# Shaping a minibinder against a MarR-type helix-turn-helix protein

The binder covers a mostly helical surface on its target, an HTH MarR-type domain-containing protein. One part is the C-terminal helix, where acidic side chains lie among small residues and a phenylalanine. The other includes a leucine at the end of an earlier helix and the loop that follows it.

Target sequence: MNCSLEQETLLILLKNISNQLKPKFERCTGISSSRYVLLYHLYLHEEVTQSHLQKAIHIDSAAVTRHLKQLEADGLVSRRRNPDDHRETFVRLTEQGLTHIANFKQDRNQFLHQMILDFSEEEVAMMTDMLTRMQFNLKDL

The 84-residue minibinder meets this surface with its strands, loops and second helix.

Starting sequence: GEIEELKEKAEEVIKSFPEVRFVHLSIAKGYVIITILFQNGDRLHFYVALNSKEIYPGVELFADNVEEGLEAIRKHLRRVIRRQ

The predicted pose of the binder on its target:
């Protein structure tokens, strides 16, 4: 009984946090969470395939394609197709894209600082590890 | 085994960077999960897969053996630190 109630509470909390996070993140930073996650993934990598990005971000391929076309038109990313394998499209941040994501860093850090207020460094690391393992479990479903 | 060896050696490699303040490592599903806090307050989270091509959500590095995994970690850290 107590395990079932705790599991249900966890699910509801995750849903409520997610619902609050999206609009509040956008208000604080000026960028939607979906675009931010995509740019940040590219920031951490030099160049990745579009297929890898679609799987790593876990949003539908049409949405990824639309975001990438907009970012490319804005000069923030560049895309190139492997002429020997049309299934591969490589994606990277431009120099302008690197500068652009840096402009959000301060606002992002302020948002995150408030969200984890009074958490210890160890608690944040532990929570990150546990949420990662939860994502792995969800992928296996 | 190999994944446990990677975890132990990765901890040593990561702690050797003066920019690193704290690191947490764990193993799940054949991955080493790595969370780093830098001296400047920035954080980095990623994971390394040995002998696997499965893609999980997030930032992952792939390697065929421990030495390749360690080099991938070093390269990733150097890139992130340079961009700070």
């Amino acid at each position: 009984m107590n395990c079932s109630l705790e599991q249900e509470t966890l699910l509801i909390l995750l849903k409520n946090i997610s619902n609050q996070l999206k609009p509040k993140f956008e208000r604080c930073t000026g960028i939607s969470s979906s675009r931010y996650v995509l740019l940040y993934h590219l920031y951490l990598h030099e160049e990745v395939t579009q297929s890898h990005l679609q799987k790593a971000i876990h949003i539908d391929s049409a949405a990824v394609t639309r975001h990438l076309k907009q970012l490319e038109a804005d000069g923030l990313v560049s895309r190139r197709r492997n002429p020997d394998d049309h299934r591969e499209t490589f994606v990277r941040l431009t120099e302008q894209g690197l500068t652009h994501i840096a402009n959000f860093k301060q606002d992002r850090n302020q948002f995150l600082h408030q969200m984890i207020l009074d958490f210890s460094e160890e608690e944040v690391a532990m929570m990150t590890d546990m949420l990662t393992r939860m994502q792995f479990n969800l992928k296996d479903l | 085994g190999e994944i446990e060896e990677l975890k132990e050696k990765a901890e040593e490699v990561i702690k050797s960077f003066p920019e690193v303040r704290f690191v947490h490592l764990s193993i799940a599903k054949g991955y080493v999960i790595i969370t780093i806090l830098f001296q400047n307050g920035d954080r980095l989270h990623f994971y390394v897969a040995l002998n696997s091509k499965e893609i999980y959500p997030g930032v992952e590095l792939f390697a065929d053996n421990v030495e390749e995994g360690l080099e991938a970690i070093r390269k990733h850290l150097r890139r992130v630190i340079r961009r700070q």

All structures and outcomes here are computed by a structure prediction model, so real binding may differ. Each mutant is made from the working design, the highest-ranked binder so far, and compared with it.

## The rim of the interface

The first mutant, R79F, replaces an arginine on the binder's second helix that forms a salt bridge with target E46. Predicted affinity rises sharply, and this becomes the working design. F79 lies against target L44, H45 and E46, while binder R83 gains contact with target L98. A ring covering this patch is probably worth more than an exposed charge pair.

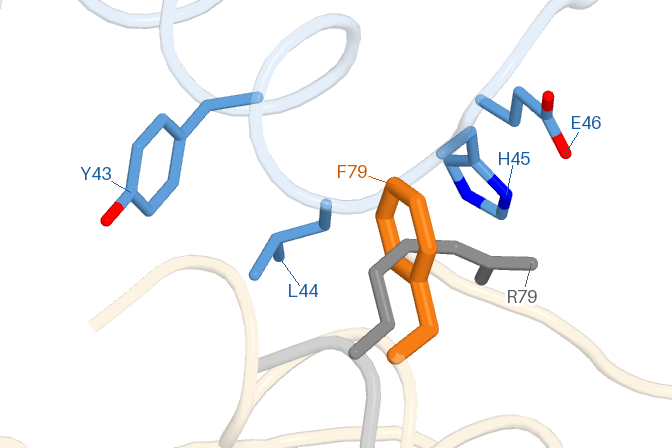
R79F is shown with target Y43, L44, H45 and E46, with the old side chain gray, the new one orange and target residues blue. Dashes in these pictures mark polar contacts in a single prediction; the text goes by what most predictions agree on, which may be fewer bonds.

D42K+Y47M+I55Q changes a salt-bridge partner of target K105, a tyrosine on target T132 and F136, and a loop isoleucine beside target K55 and A56. The mutant ranks lower and is set aside. M47 keeps the tyrosine's partners, but K42 puts a positive charge near target K105, and Q55 loses target A56 and a backbone hydrogen bond to target K139. Either repulsion or a looser loop could be responsible.

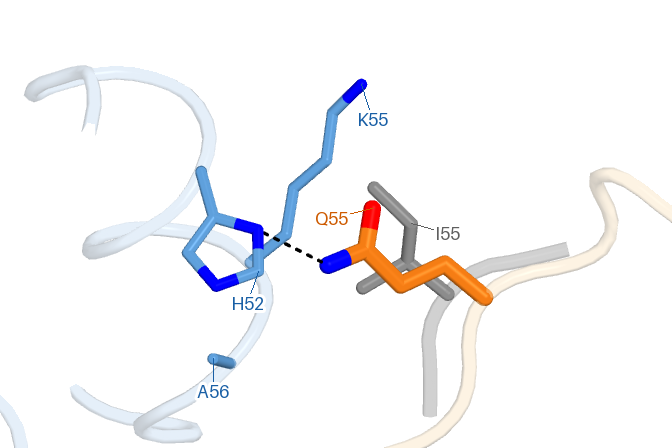
I55Q is shown with target H52, K55 and A56.

E60Q neutralizes a fourth-strand glutamate with no lasting target contact. Computed binding stays about level, and the edit is not kept. The glutamine also makes no stable contact, which likely explains the indifference.

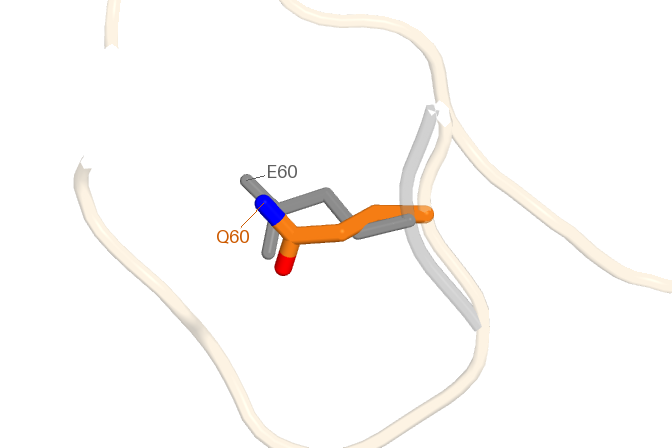
E60Q is shown, with no target residue near enough to draw.

## The sheet over the C-terminal helix

T35N alters a second-strand threonine resting on target A125 and T128. Predicted affinity hardly moves, so T35 stays. The asparagine touches only T128, suggesting that the threonine's contact with A125 contributes little.

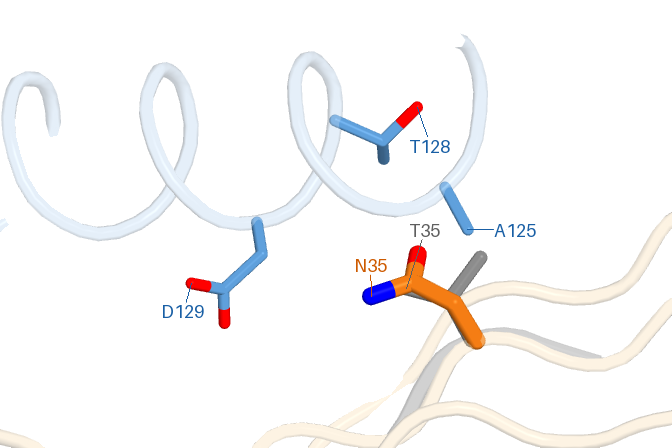
T35N appears beside target A125, T128 and D129.

H24L replaces a first-strand histidine lying against target A125, M126 and D129. Predicted affinity falls, and H24 is retained. Leucine reaches the same residues, while binder I33 gains target R133 and binder P57 loses target H58. A polar ring may suit the neighboring carboxylate better than a hydrocarbon does.

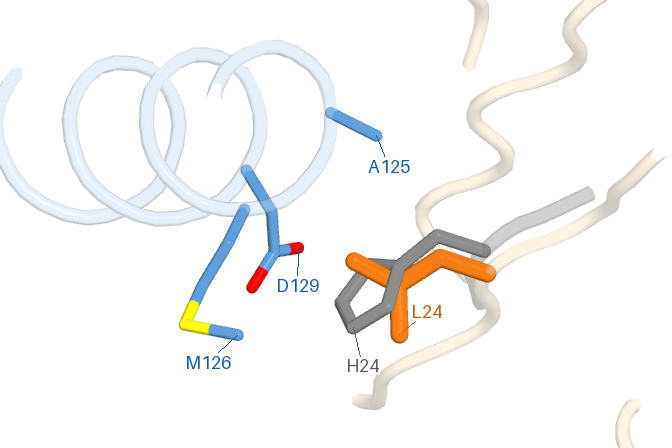
H24L appears beside target A125, M126 and D129.

Y31R exchanges a second-strand tyrosine that touches target F136. Computed binding goes up, and the edit joins the working design. R31 still meets F136, as binder A28 now does, but binder T35 loses target T128 and binder E54 sits near the like charge of target D140. These mixed changes do not clearly explain the gain.

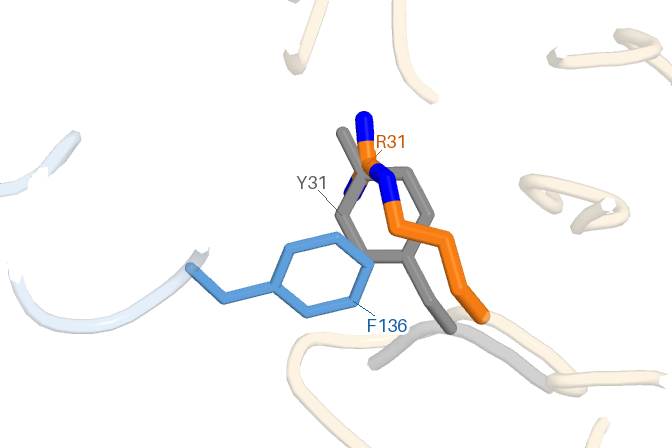
Y31R is drawn with target F136.

## The edges of the sheet

V59T adds a hydroxyl group at a fourth-strand position touching target L44 and H45. The mutant ranks about the same and is not adopted. Threonine keeps only the histidine contact, so the valine's hydrophobic contribution seems small.

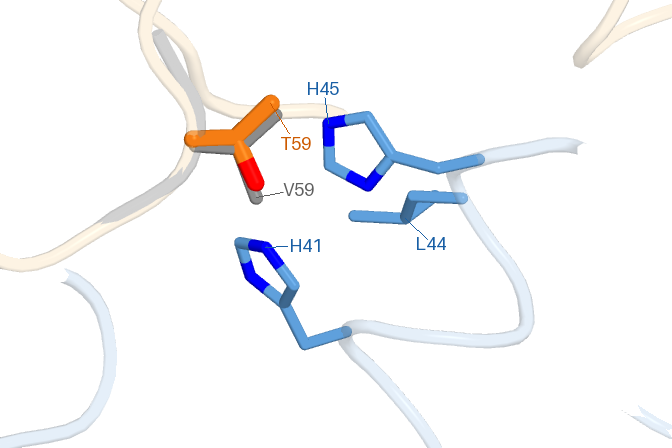
V59T is drawn with target H41, L44 and H45.

R21L replaces the first-strand arginine that pairs with target E121. Predicted affinity is essentially unchanged, and R21 stays. Leucine only grazes E121, which suggests that the salt bridge is dispensable, perhaps because water competes for both charges.

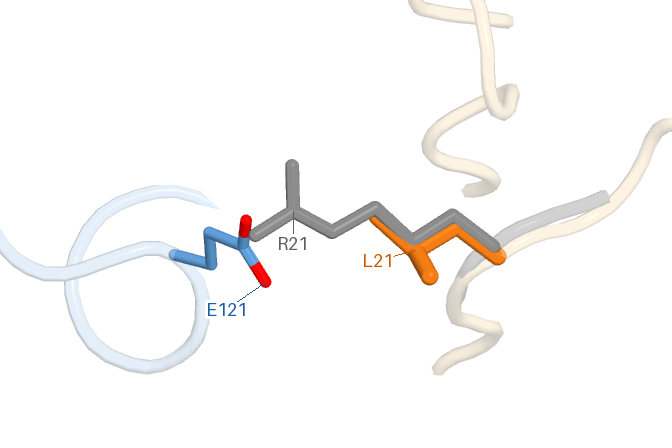
R21L is shown near target E121.

V59E puts an acid in place of the valine beside target L44 and H45. Computed binding holds steady, leaving the working design as it is. The glutamate hydrogen-bonds to target H41 and H45 and rests against target H41 and L44. Those bonds may just repay the cost of stripping water from its charge.

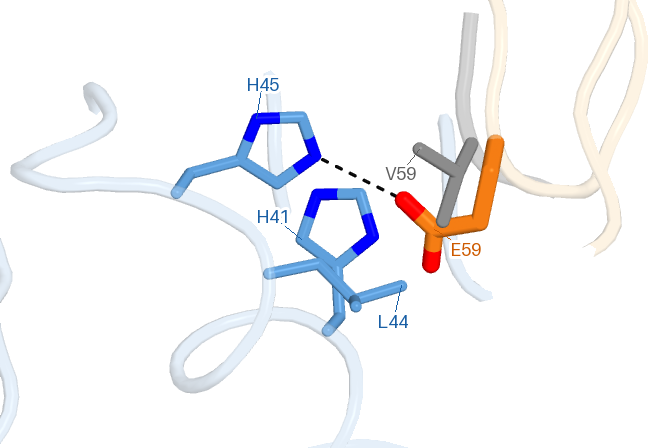
V59E is shown near target H41, L44 and H45.

R43D shortens, and reverses the charge of, a third-strand residue lying on target V124. By the model, this mutant is less likely to bind, and it is dropped. The aspartate leaves V124 and merely brushes target Y40. Lost packing is a plausible cause, as is an acid near the target's acidic helix.

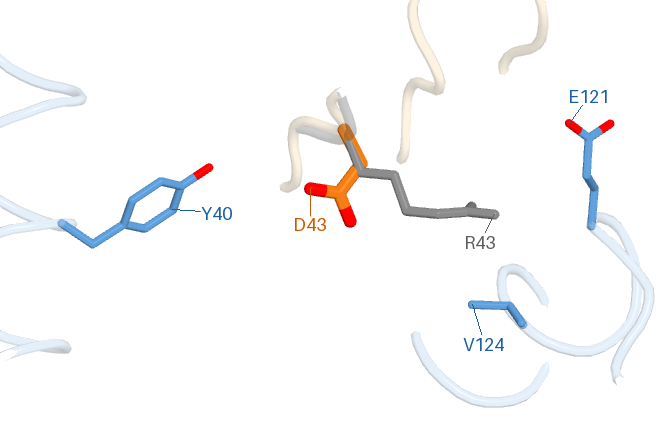
R43D appears with target Y40, E121 and V124.

R43F substitutes a ring for the same arginine over target V124. Predicted affinity is about equal, and R43 remains. Phenylalanine preserves the contact, so this position appears to need reach and packing surface more than positive charge.

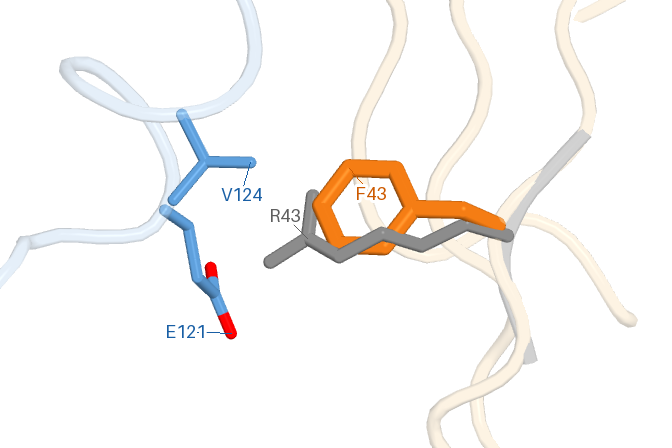
R43F appears with target E121 and V124.

## Around target F136 and the neighboring loop

Y56F removes the hydroxyl from a binder loop tyrosine that touches target F136, K139 and D140 and hydrogen-bonds to D140. The ranking barely shifts, so Y56 stays. F56 loses D140 but keeps the other partners, and nearby binder residues rearrange their contacts with K139. The hydroxyl seems to add little.

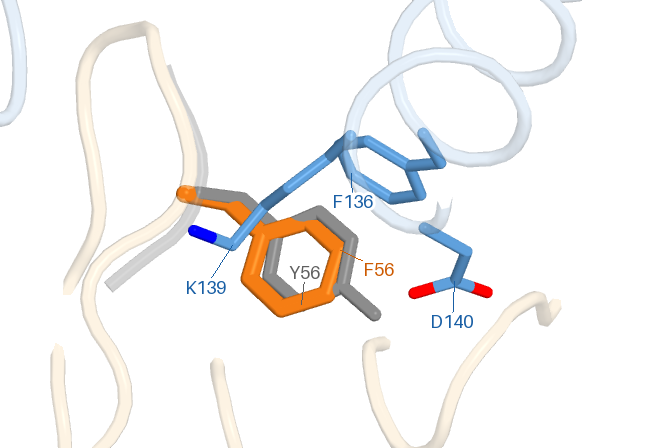
Y56F is drawn with target F136, K139 and D140.

R21M+R31F+I33R edits the partner of target E121, the arginine on target F136, and a second-strand isoleucine against target T132 and F136. Predicted affinity falls steeply, and the mutant is discarded. The model cannot place the binder reliably, so no contacts can be read. Since position 21 tolerates leucine and position 31 began as an aromatic, the charge at 33 is the likeliest cause, though it is not isolated.

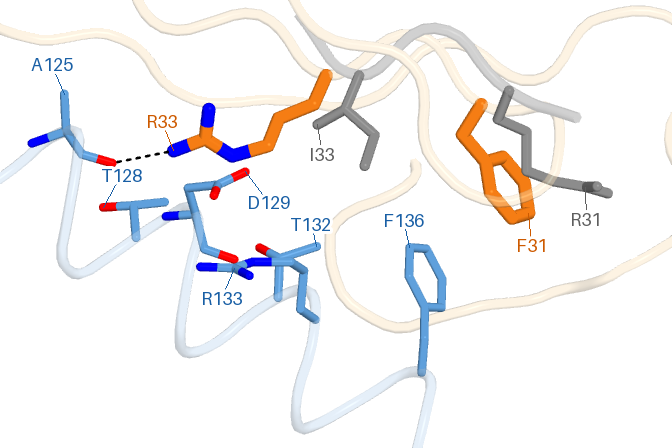
I33R and R31F are shown with target A125, T128, D129, T132, R133 and F136.

P57R+G58F+F79N replaces a proline touching target Q135 and K139, a glycine whose backbone hydrogen-bonds to that of target A56, and the ring on target L44, H45 and E46. Computed binding goes far down, and none of the edits is kept. The binder's position is again uncertain. Losing proline and glycine may reshape the loop, and asparagine may uncover the leucine patch, but these effects cannot be separated.

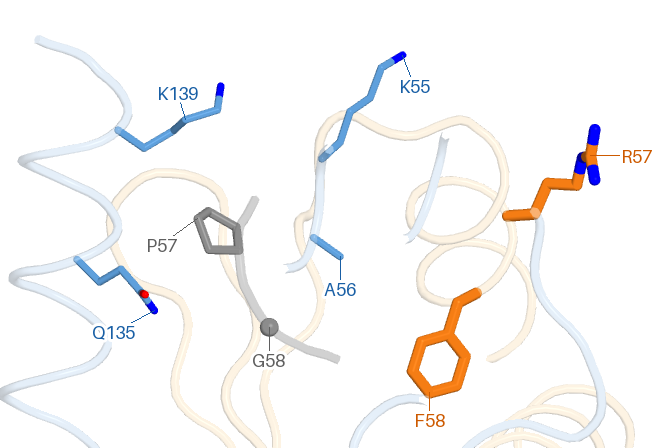
P57R and G58F, laid onto the earlier design's pose, are shown with target K55, A56, Q135 and K139.

I33Y+L37K+Y56K changes the isoleucine on target T132 and F136, a leucine beside target E121, and the tyrosine spanning target F136, K139 and D140. This mutant ranks far lower and is left behind. K37 and K56 form salt bridges with target E121 and D140, respectively, and Y33 additionally reaches target R133. Among other shifts, binder H24 loses target D129, binder A28 loses target F136, and binder K29 loses its bridge to D140. The new charge pairs apparently cannot offset a disturbed fit.

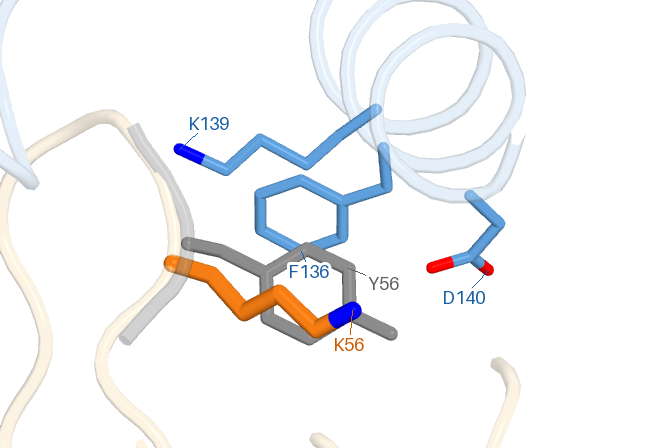
Y56K appears beside target F136, K139 and D140.

H24N+I33Y+D42W alters the histidine on target M126 and D129, the isoleucine on target T132 and F136, and the aspartate paired with target K105. Predicted affinity decreases greatly, so the working design stands. N24 has no stable contact, W42 trades the salt bridge for target L44, and binder A28 loses target F136. Y33 keeps the isoleucine's partners, though its bulk may displace the sheet. Any of these edits could contribute.

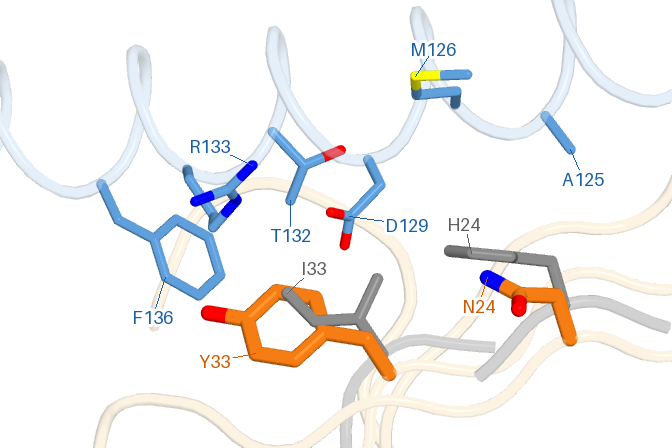
I33Y and H24N appear with target A125, M126, D129, T132, R133 and F136.

## Around target T128 and T132

T35F+H45L+E54F replaces a threonine on target A125, a third-strand histidine that touches target T128 and hydrogen-bonds to target T132, and a loop glutamate that pairs with target K139 close to target D140. Predicted affinity increases, and all three edits enter the working design. F35 covers A125 and T128, L45 touches T128, and F54 lies along K139. Binder K29 gains a hydrogen bond to target N137, while binder R31 and R43 lose target F136 and V124, respectively. Added hydrophobic packing and relief of repulsion near D140 may both help, but no single edit can be credited.

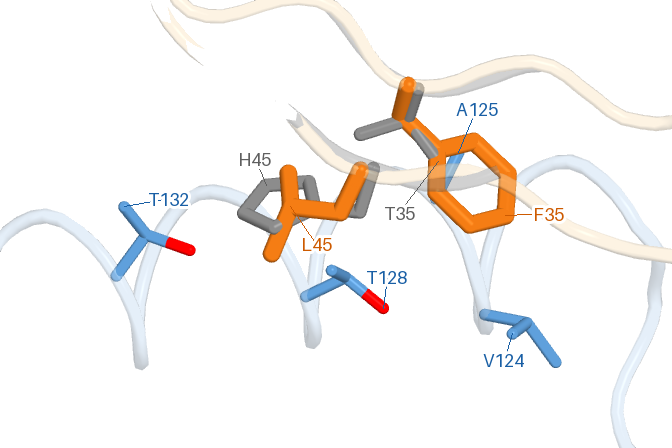
T35F and H45L are drawn with target V124, A125, T128 and T132.

F35Y adds a hydroxyl to the ring over target A125 and T128. The model finds this mutant about as likely to bind, and F35 stays. Tyrosine makes the same contacts, suggesting that the hydroxyl fits but offers no advantage.

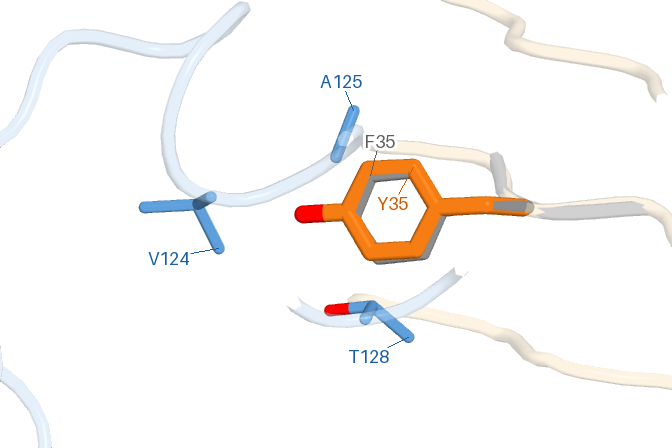
F35Y is drawn with target V124, A125 and T128.

R21T+I33H+V59L edits the arginine paired with target E121, the isoleucine on target T132 and F136, and the valine on target L44. Computed binding goes down sharply, and the edits are not carried forward. T21 disengages, H33 loses T132, and L59 adds target H45. Binder H24 and H76 also lose target D129 and L44, respectively. Positions 21 and 59 tolerate other single edits, so suspicion falls on the polar ring at 33, without proof.

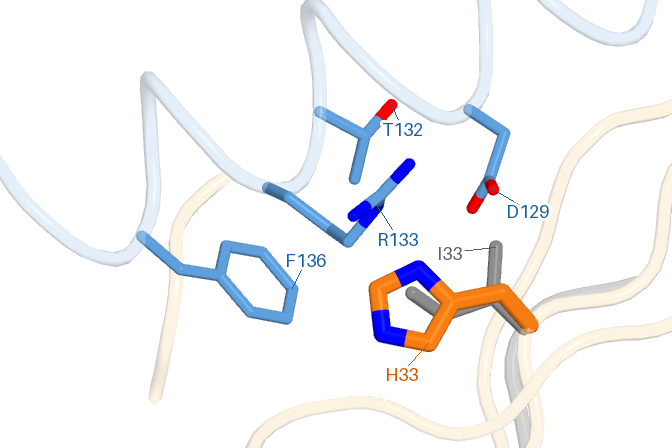
I33H is shown with target D129, T132, R133 and F136.

## The whole interface

The best design overall carries Y31R+T35F+H45L+E54F+R79F. It ranks far above the start, and its interface is predicted with confidence.

Final sequence: GEIEELKEKAEEVIKSFPEVRFVHLSIAKGRVIIFILFQNGDRLLFYVALNSKFIYPGVELFADNVEEGLEAIRKHLRFVIRRQ

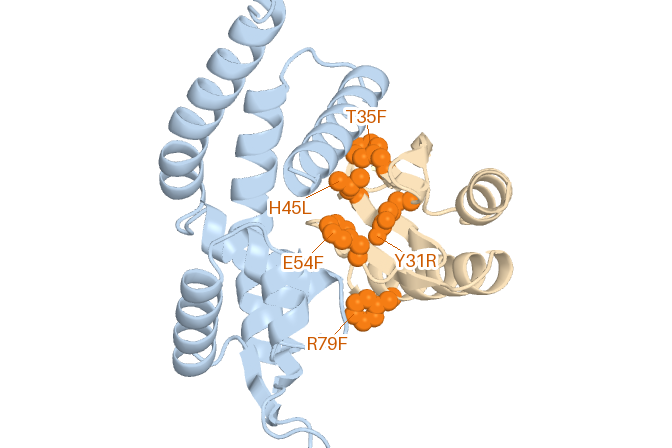
The final complex is shown with the target pale blue, the binder pale orange and the side chains that differ from the start as orange spheres.

The predictions favor an aromatic ring at binder position 79, covering target L44, H45 and E46. Along the target's C-terminal helix, they favor the combination of an aromatic at binder position 35, leucine at 45 and phenylalanine at 54. They also prefer histidine to leucine at 24, beside target D129, and arginine to tyrosine at 31, for unclear reasons. Isoleucine is the safest choice at 33, against target T132 and F136: every mutant with a larger or more polar residue there ranks far lower, although each carries other edits.

Binder positions 21, 59 and 60 have some freedom, 56 accepts tyrosine or phenylalanine, and 43 accepts arginine or phenylalanine. The predictions argue against aspartate at 43 and, less directly, against replacing binder D42 opposite target K105 or the proline and glycine at 57 and 58. On this surface, well-fitted hydrophobic contact appears to do more for predicted affinity than added salt bridges or hydrogen bonds.